Scientist: How does a minibinder grip a site where exposed aromatic rings lie among charged side chains and loops with free backbone groups? It has to cover the greasy parts without stranding the polar ones.

The target is a DUF2442 domain-containing protein from Bacteroidota: MISKKRNGFRKITVDNAIYYWRLNNVIEIRPDQNQSNKLEIDFGYFDHWEFANHPEERPEDFEPKIVTPGFIKRIIQNAIQLDWDINDKNKVLKLSYRNNEFRILE

The starting binder has 93 residues: MLEDLIAVLFSTVFKILKENEVDEKVLKKVEKLYKEAKGAKSVKELKKIVKKFRKYVKKIERDYGIKIDDKEYFKALVLLYKYIKEEEKKENQ

Structure prediction before any mutation:
């Protein structure tokens, strides 16, 4: 069950650390202790309404259609395995999620 | 035809929202927009309602972490925009 969160951000605890996350065009995740550090996940989201007049330009379908707390936990754990350093100040790590795999975007 | 396209768009949204147990208030507003779209008396009125629906769908997606997308939904959207475009040409000409 997905619940609505005030101010657009939701809180999640993963391995005894607190993170805030929100969905816009990408999934944005910030550690509670260092909110200048940002993790971005590009999972292929596009606004299909923008392609209604140009359907031949529609990108490939994206997954997931529902961003669950379990998926956010998986993102955070994979990012740490990919050497996301939550202590880096003013840093952005960008990942893609395609075909059930996370990859670093430089 | 037009009624069918409107029905596909709104029924897809209803299905996804119910499957994710969203607030009843959200379901009621989508239902209100559906009734408004069905009762539209002009292409201009329908276009305004469709714009409201698009904005509200995007709000739902952000609020609930849901991405509303479906093959039949997109096909209906394409055809609805085509219908609106063609009818606007007739009214402006």
């Amino acid at each position: 069950m997905i619940s609505k969160k005030r101010n657009g951000f939701r809180k999640i605890t993963v391995d005894n650390a607190i993170y805030y996350w929100r969905l816009n065009n990408v999934i944005e995740i910030r550690p509670d202790q260092n909110q200048s550090n940002k993790l971005e996940i590009d999972f292929g989201y596009f606004d299909h309404w923008e392609f209604a007049n140009h359907p031949e330009e529609r990108p490939e379908d994206f997954e997931p259609k529902i961003v669950t707390p379990g998926f956010i936990k998986r993102i955070i754990q994979n990012a740490i395995q990919l050497d996301w350093d939550i202590n880096d100040k003013n840093k952005v790590l960008k990942l893609s999620y395609r075909n059930n795999e996370f990859r670093i975007l430089e | 035809m037009l009624e069918d396209l409107i029905a596909v768009l709104f029924s897809t949204v209803f299905k996804i929202l119910k499957e994710n147990e969203v607030d009843e208030k959200v379901l009621k507003k989508v239902e209100k927009l559906y009734k408004e779209a069905k009762g539209a008396k002009s292409v201009k009125e329908l276009k305004k309602i469709v714009k409201k629906f698009r904005k509200y769908v995007k709000k739902i997606e952000r609020d609930y972490g849901i991405k509303i997308d479906d093959k039949e939904y997109f096909k209906a959207l394409v055809l609805l925009y085509k219908y609106i475009k063609e009818e606007e040409k007739k009214e402006n000409q």

Colleague: The structures are computed, so every effect on binding is a prediction rather than a measurement. The binder faces the target with helix 3, helix 4 and the loop between them. Each variant carries substitutions in the binder and is compared with the parent sequence, the best design so far, which changes only when a variant ranks above it.

Scientist: Does E61L improve recognition of the target?

Colleague: No, predicted recognition is far worse. In helix 3, the glutamate hydrogen-bonds to target Y45, which a leucine side chain cannot do. That loss may be the cause, but the variant has no reliable pose to inspect.

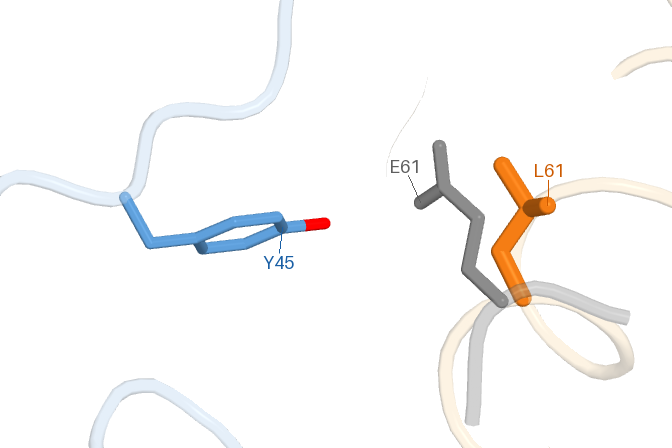
E61L beside target Y45, with the old side chain gray, the new one orange and the target's residues blue. Here and below, any dashes link polar atoms that lie close in one sampled model; some don't hold up in repeat predictions, and the text doesn't count them.

Scientist: Is the D63N variant a stronger binder than the parent sequence, or a weaker one?

Colleague: Neither; it is predicted to bind about equally. This helix 3 residue hydrogen-bonds to target R10 through its backbone, and the bond survives removal of the side chain's charge.

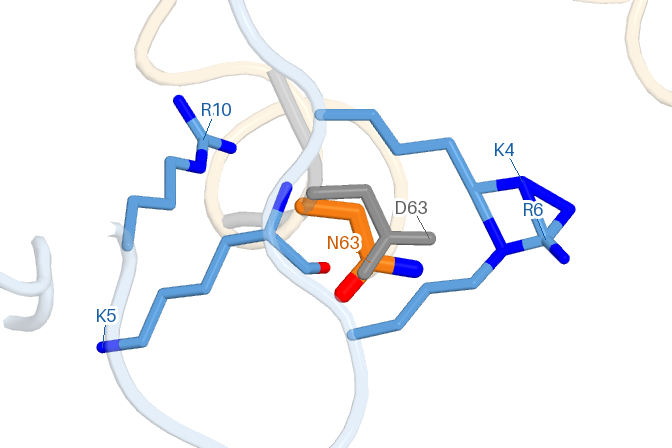
D63N with target K4, K5, R6 and R10.

Scientist: Do F53L, K67I, D69E and V78S together impair binding?

Colleague: No, they improve predicted binding, and this becomes the parent sequence. In helix 3, L53 still rests against target W49. In the binder's loop, I67 keeps target Y45, F62 and a backbone bond to K65 but loses L23 and F43, while binder E69 preserves salt bridges to target R58 and K65. In helix 4, S78 trades packing against target A52 and P55 for a hydrogen bond to A52's backbone. Binder K58 also switches from target D47 to Y45. No single substitution can take the credit.

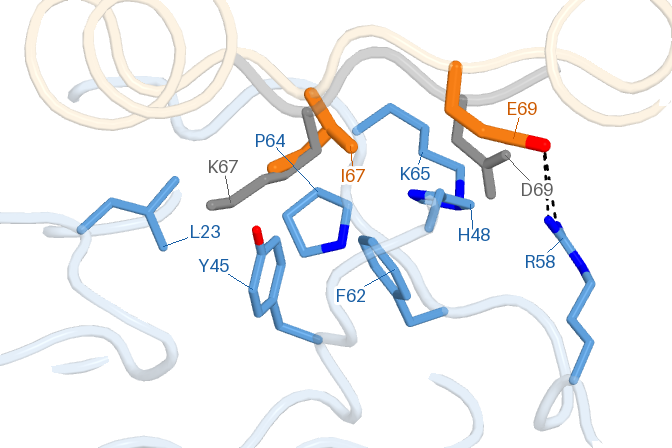
K67I and D69E with target Y45, H48, R58, F62 and K65.

Scientist: True or false: combining L9I, Y73I, F74K and S78M costs some binding.

Colleague: True, the predicted loss is large, with no trustworthy pose. L9 in helix 1 has no lasting target contact. In helix 4, however, Y73 hydrogen-bonds to target W49, S78 bonds to target A52, and F74 nestles among target H48, F51, A52, P55 and R58. Removing both rings is a plausible cause, though the effects cannot be separated.

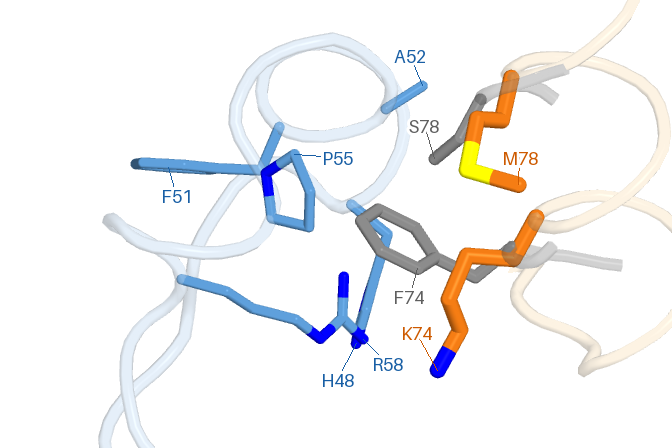
F74K and S78M with target H48, F51, A52, P55 and R58.

Scientist: Does K85H weaken or strengthen binding?

Colleague: Neither; modelled binding holds steady. That fits a helix 4 position where neither residue consistently reaches the target.

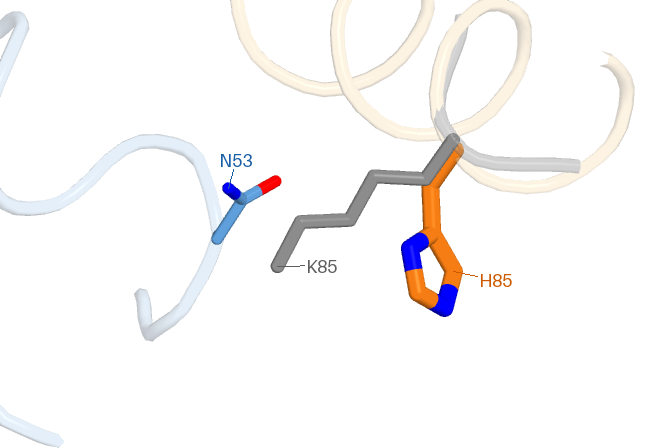
K85H with target N53.

Scientist: Does I67K give better recognition?

Colleague: No, predicted recognition falls sharply, and the binder cannot be placed with confidence. The loop isoleucine lies against target Y45, F62 and K65, where a positive charge may be unwelcome. Yet the starting design accommodates lysine here, so the penalty seems to depend on the accompanying substitutions.

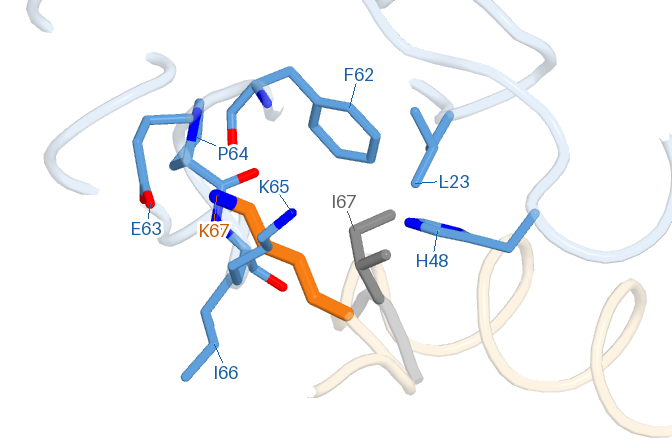
I67K laid onto the earlier design's pose, with target L23, H48, F62 and K65.

Scientist: Which describes the E69K variant, a stronger binder or a weaker one?

Colleague: A far weaker one in the prediction, with no settled pose. The loop glutamate touches target H48 and pairs with R58 and K65. Lysine would probably repel those two, despite the nearby acidic target D61.

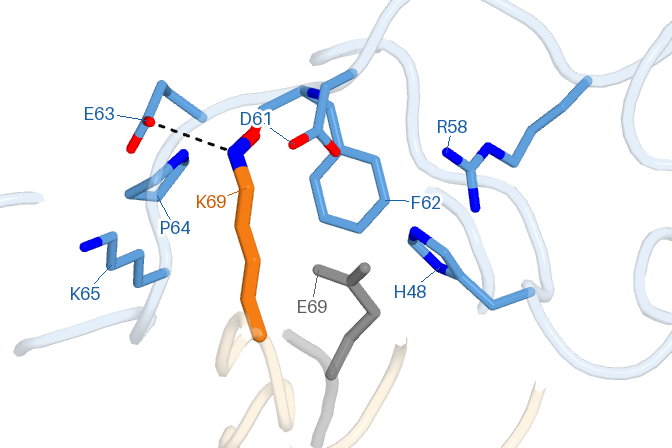
E69K with target H48, R58, D61 and K65.

Scientist: Does N20E impair binding?

Colleague: Yes, predicted binding is severely impaired, and no dependable pose emerges. The helix 1 asparagine only grazes target I66, so the contacts do not explain a loss this large.

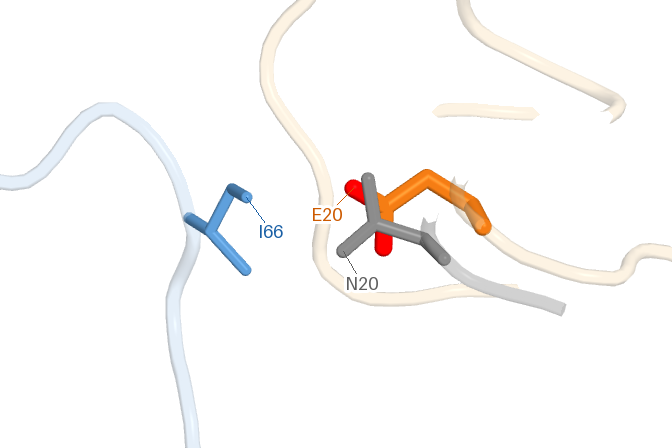
N20E with target I66.

Scientist: True or false: Y81M sacrifices some binding.

Colleague: False; computed binding is about the same. The helix 4 tyrosine covers target W49, A52 and N53, whereas methionine reaches only A52, and binder K58 loses its bond to target Y45. Those lost contacts appear dispensable here, but without a gain the parent sequence keeps Y81.

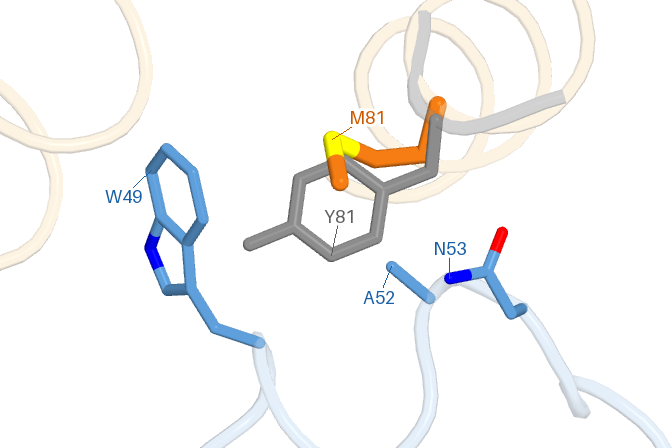
Y81M with target W49, A52 and N53.

Scientist: Do N20M, E61W, G65W and I67L together weaken or strengthen binding?

Colleague: They greatly weaken predicted binding, leaving the pose uncertain. Tryptophan at 61 removes the carboxylate that bonds to target Y45. Loop positions 65 and 67, whose backbones pair with target V67 and K65, change shape, as does position 20 beside target I66. Any of these could contribute.

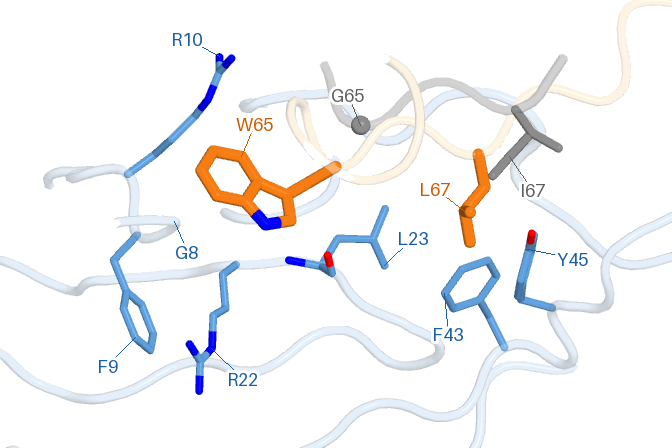
I67L and G65W with target R10, L23, F43 and Y45.

Scientist: Does S78V improve recognition?

Colleague: Yes, predicted recognition improves, and the parent sequence takes back the starting valine. Helix 4 gives up a hydrogen bond to the backbone of target A52 and regains packing against A52 and P55. This small nonpolar patch seems to prefer a compact hydrophobic partner. Evidently a favorable group of substitutions can carry an unfavorable one.

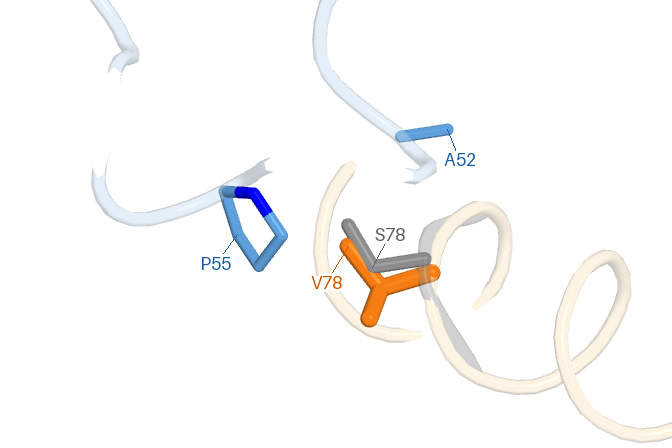
S78V with target A52 and P55.

Scientist: Is a variant with E36K, K47M, R62K and E69T a stronger binder or a weaker one?

Colleague: A weaker one, as modelled. Positions 36 in helix 2 and 47 in helix 3 make no stable target contact either way. In helix 3, K62 turns a glancing contact with target N24 into a hydrogen bond. In the loop, T69 bonds to target H48 but forfeits the salt bridges to R58 and K65. Losing that acid may outweigh the new bonds, though it is not tested alone.

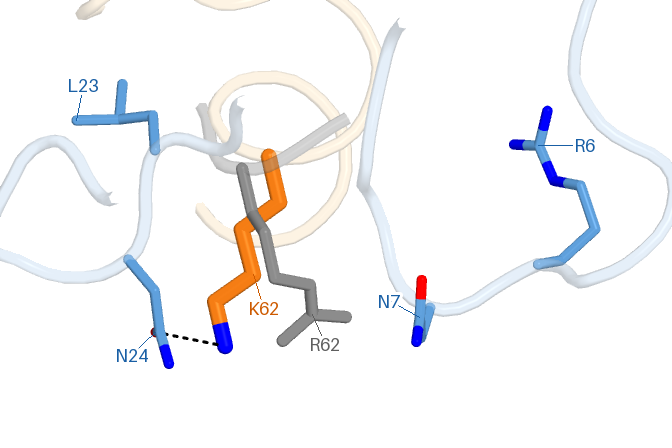
R62K with target R6, N7, L23 and N24.

Scientist: Does G65W alone impair binding?

Colleague: Yes, binding is predicted to suffer. Tryptophan keeps the loop's backbone bond to target V67 and adds packing against R6, R10, W21 and L23, but binder D63 loses its backbone bond to target R10. Glycine may permit a local shape that a bulky residue disturbs.

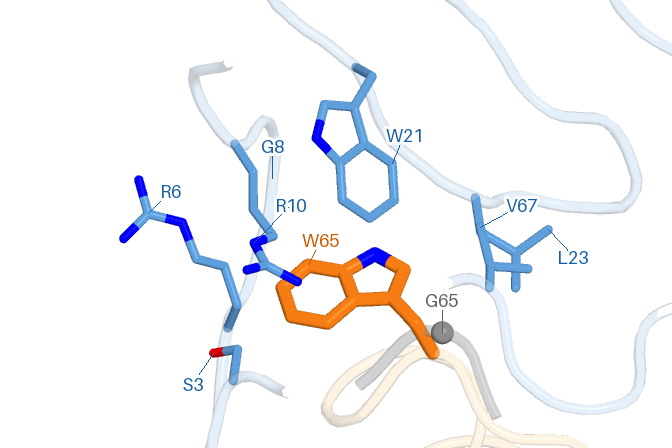
G65W with target R6, R10, W21, L23 and V67.

Scientist: True or false: Y73R costs the binder some binding.

Colleague: True, predicted binding drops. Arginine in helix 4 still leans on target W49 but lacks tyrosine's hydrogen bond to it, and binder E69 loses its salt bridges to target R58 and K65. Tyrosine probably suits W49 by offering both a ring and a bonding partner.

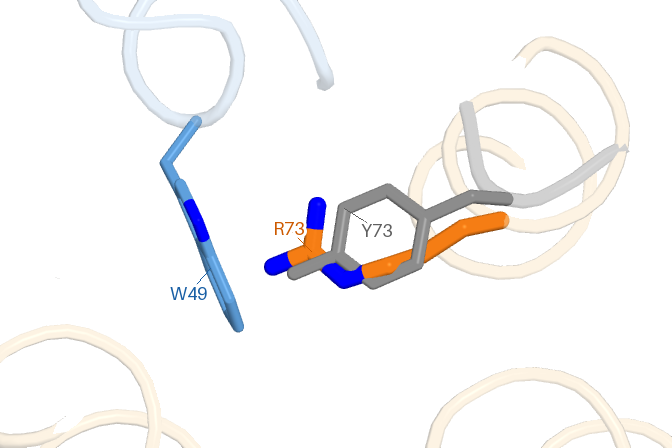
Y73R with target W49.

Scientist: Does V78Y weaken or strengthen binding?

Colleague: It weakens predicted binding drastically, and no convincing pose remains. Valine fits against target A52 and P55, where tyrosine is probably too large for helix 4 to sit closely.

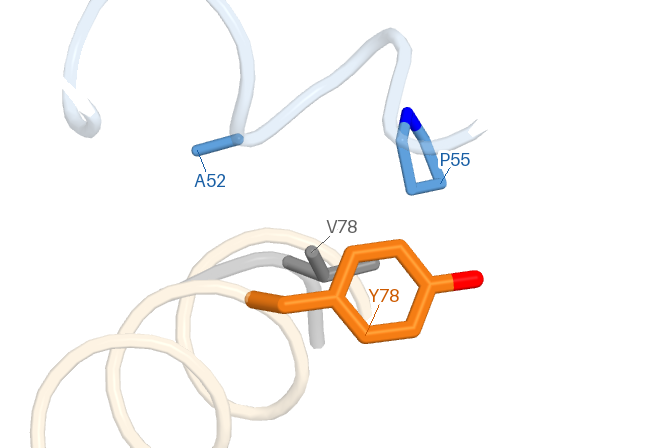
V78Y with target A52 and P55.

Scientist: Does G65Y confer better recognition?

Colleague: No, modelled recognition worsens. Tyrosine retains the backbone bond to target V67 and reaches R10, W21 and L23, but binder E61 and D63 lose their bonds to target Y45 and R10. As with tryptophan, extra packing seems not to repay the disturbance nearby.

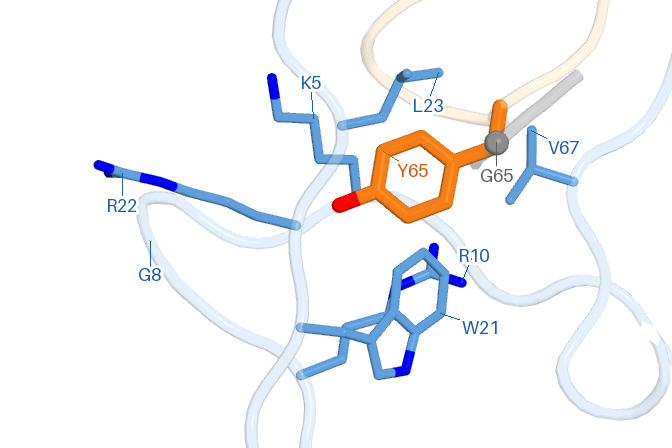
G65Y with target R10, W21, L23 and V67.

Scientist: Does L53A make a stronger binder or a weaker one?

Colleague: Neither; expected binding is comparable, so leucine stays. Alanine in helix 3 still touches target W49, suggesting that size matters little here. Binder R54 gains contact with target E50, while binder E69 loses its salt bridge to target K65.

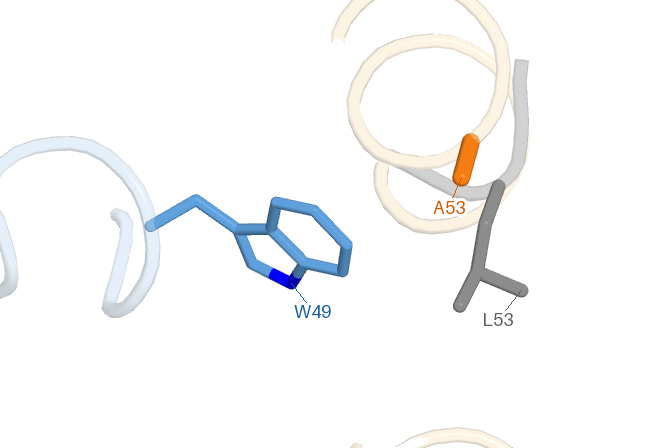
L53A with target W49.

Scientist: Does K71E impair binding?

Colleague: No, it improves predicted binding and joins the parent sequence. The helix 4 lysine has no persistent target contact, whereas glutamate forms a salt bridge with target R58. Binder E69 gives up its bridges to target R58 and K65, but binder E61 and I67 gain packing against target Y45 and L23 respectively, and binder Y64 gains a backbone bond to target R10. The charge reversal probably suits this basic patch and may help the interface settle.

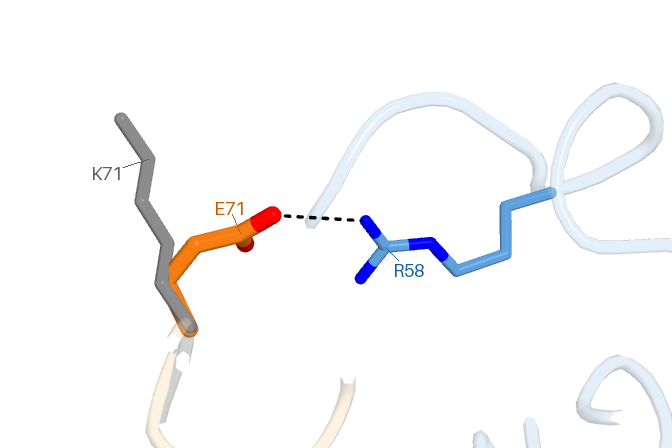
K71E with target R58.

Scientist: Which design ranks highest overall?

Colleague: The one carrying F53L, K67I, D69E and K71E: MLEDLIAVLFSTVFKILKENEVDEKVLKKVEKLYKEAKGAKSVKELKKIVKKLRKYVKKIERDYGIIIEDEEYFKALVLLYKYIKEEEKKENQ

It is predicted to bind far better than the start, with a confidently modelled interface.

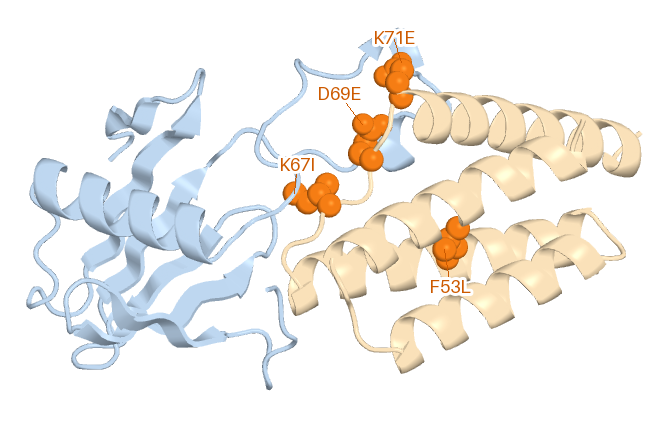
The final complex, with the target pale blue, the binder pale orange and side chains that differ from the start as orange spheres.

Scientist: So what does this target want from a binder?

Colleague: The predictions favor hydrophobic cover for the target's H48 to P55 stretch. Binder V50, L53, R54, Y73, L77 and Y81 surround target W49, with Y73 also hydrogen-bonding to it. Binder F74 lays its ring against target H48 and F51, and a compact valine at 78 meets target A52 and P55.

In the binder's loop, they favor glycine at 65 and isoleucine at 67, their backbones paired with target V67 and K65. They also favor glutamate at 61 for target Y45, and at 69 and 71 near target K65 and R58. Binder positions 53, 63, 81 and 85 tolerate the substitutions tried.

They argue against large aromatics at 65, serine or tyrosine at 78, introducing positive charge at 67, 69 or 73, leucine at 61 and glutamate at 20. Added contact appears to be a poor trade when it disrupts neighboring hydrogen bonds.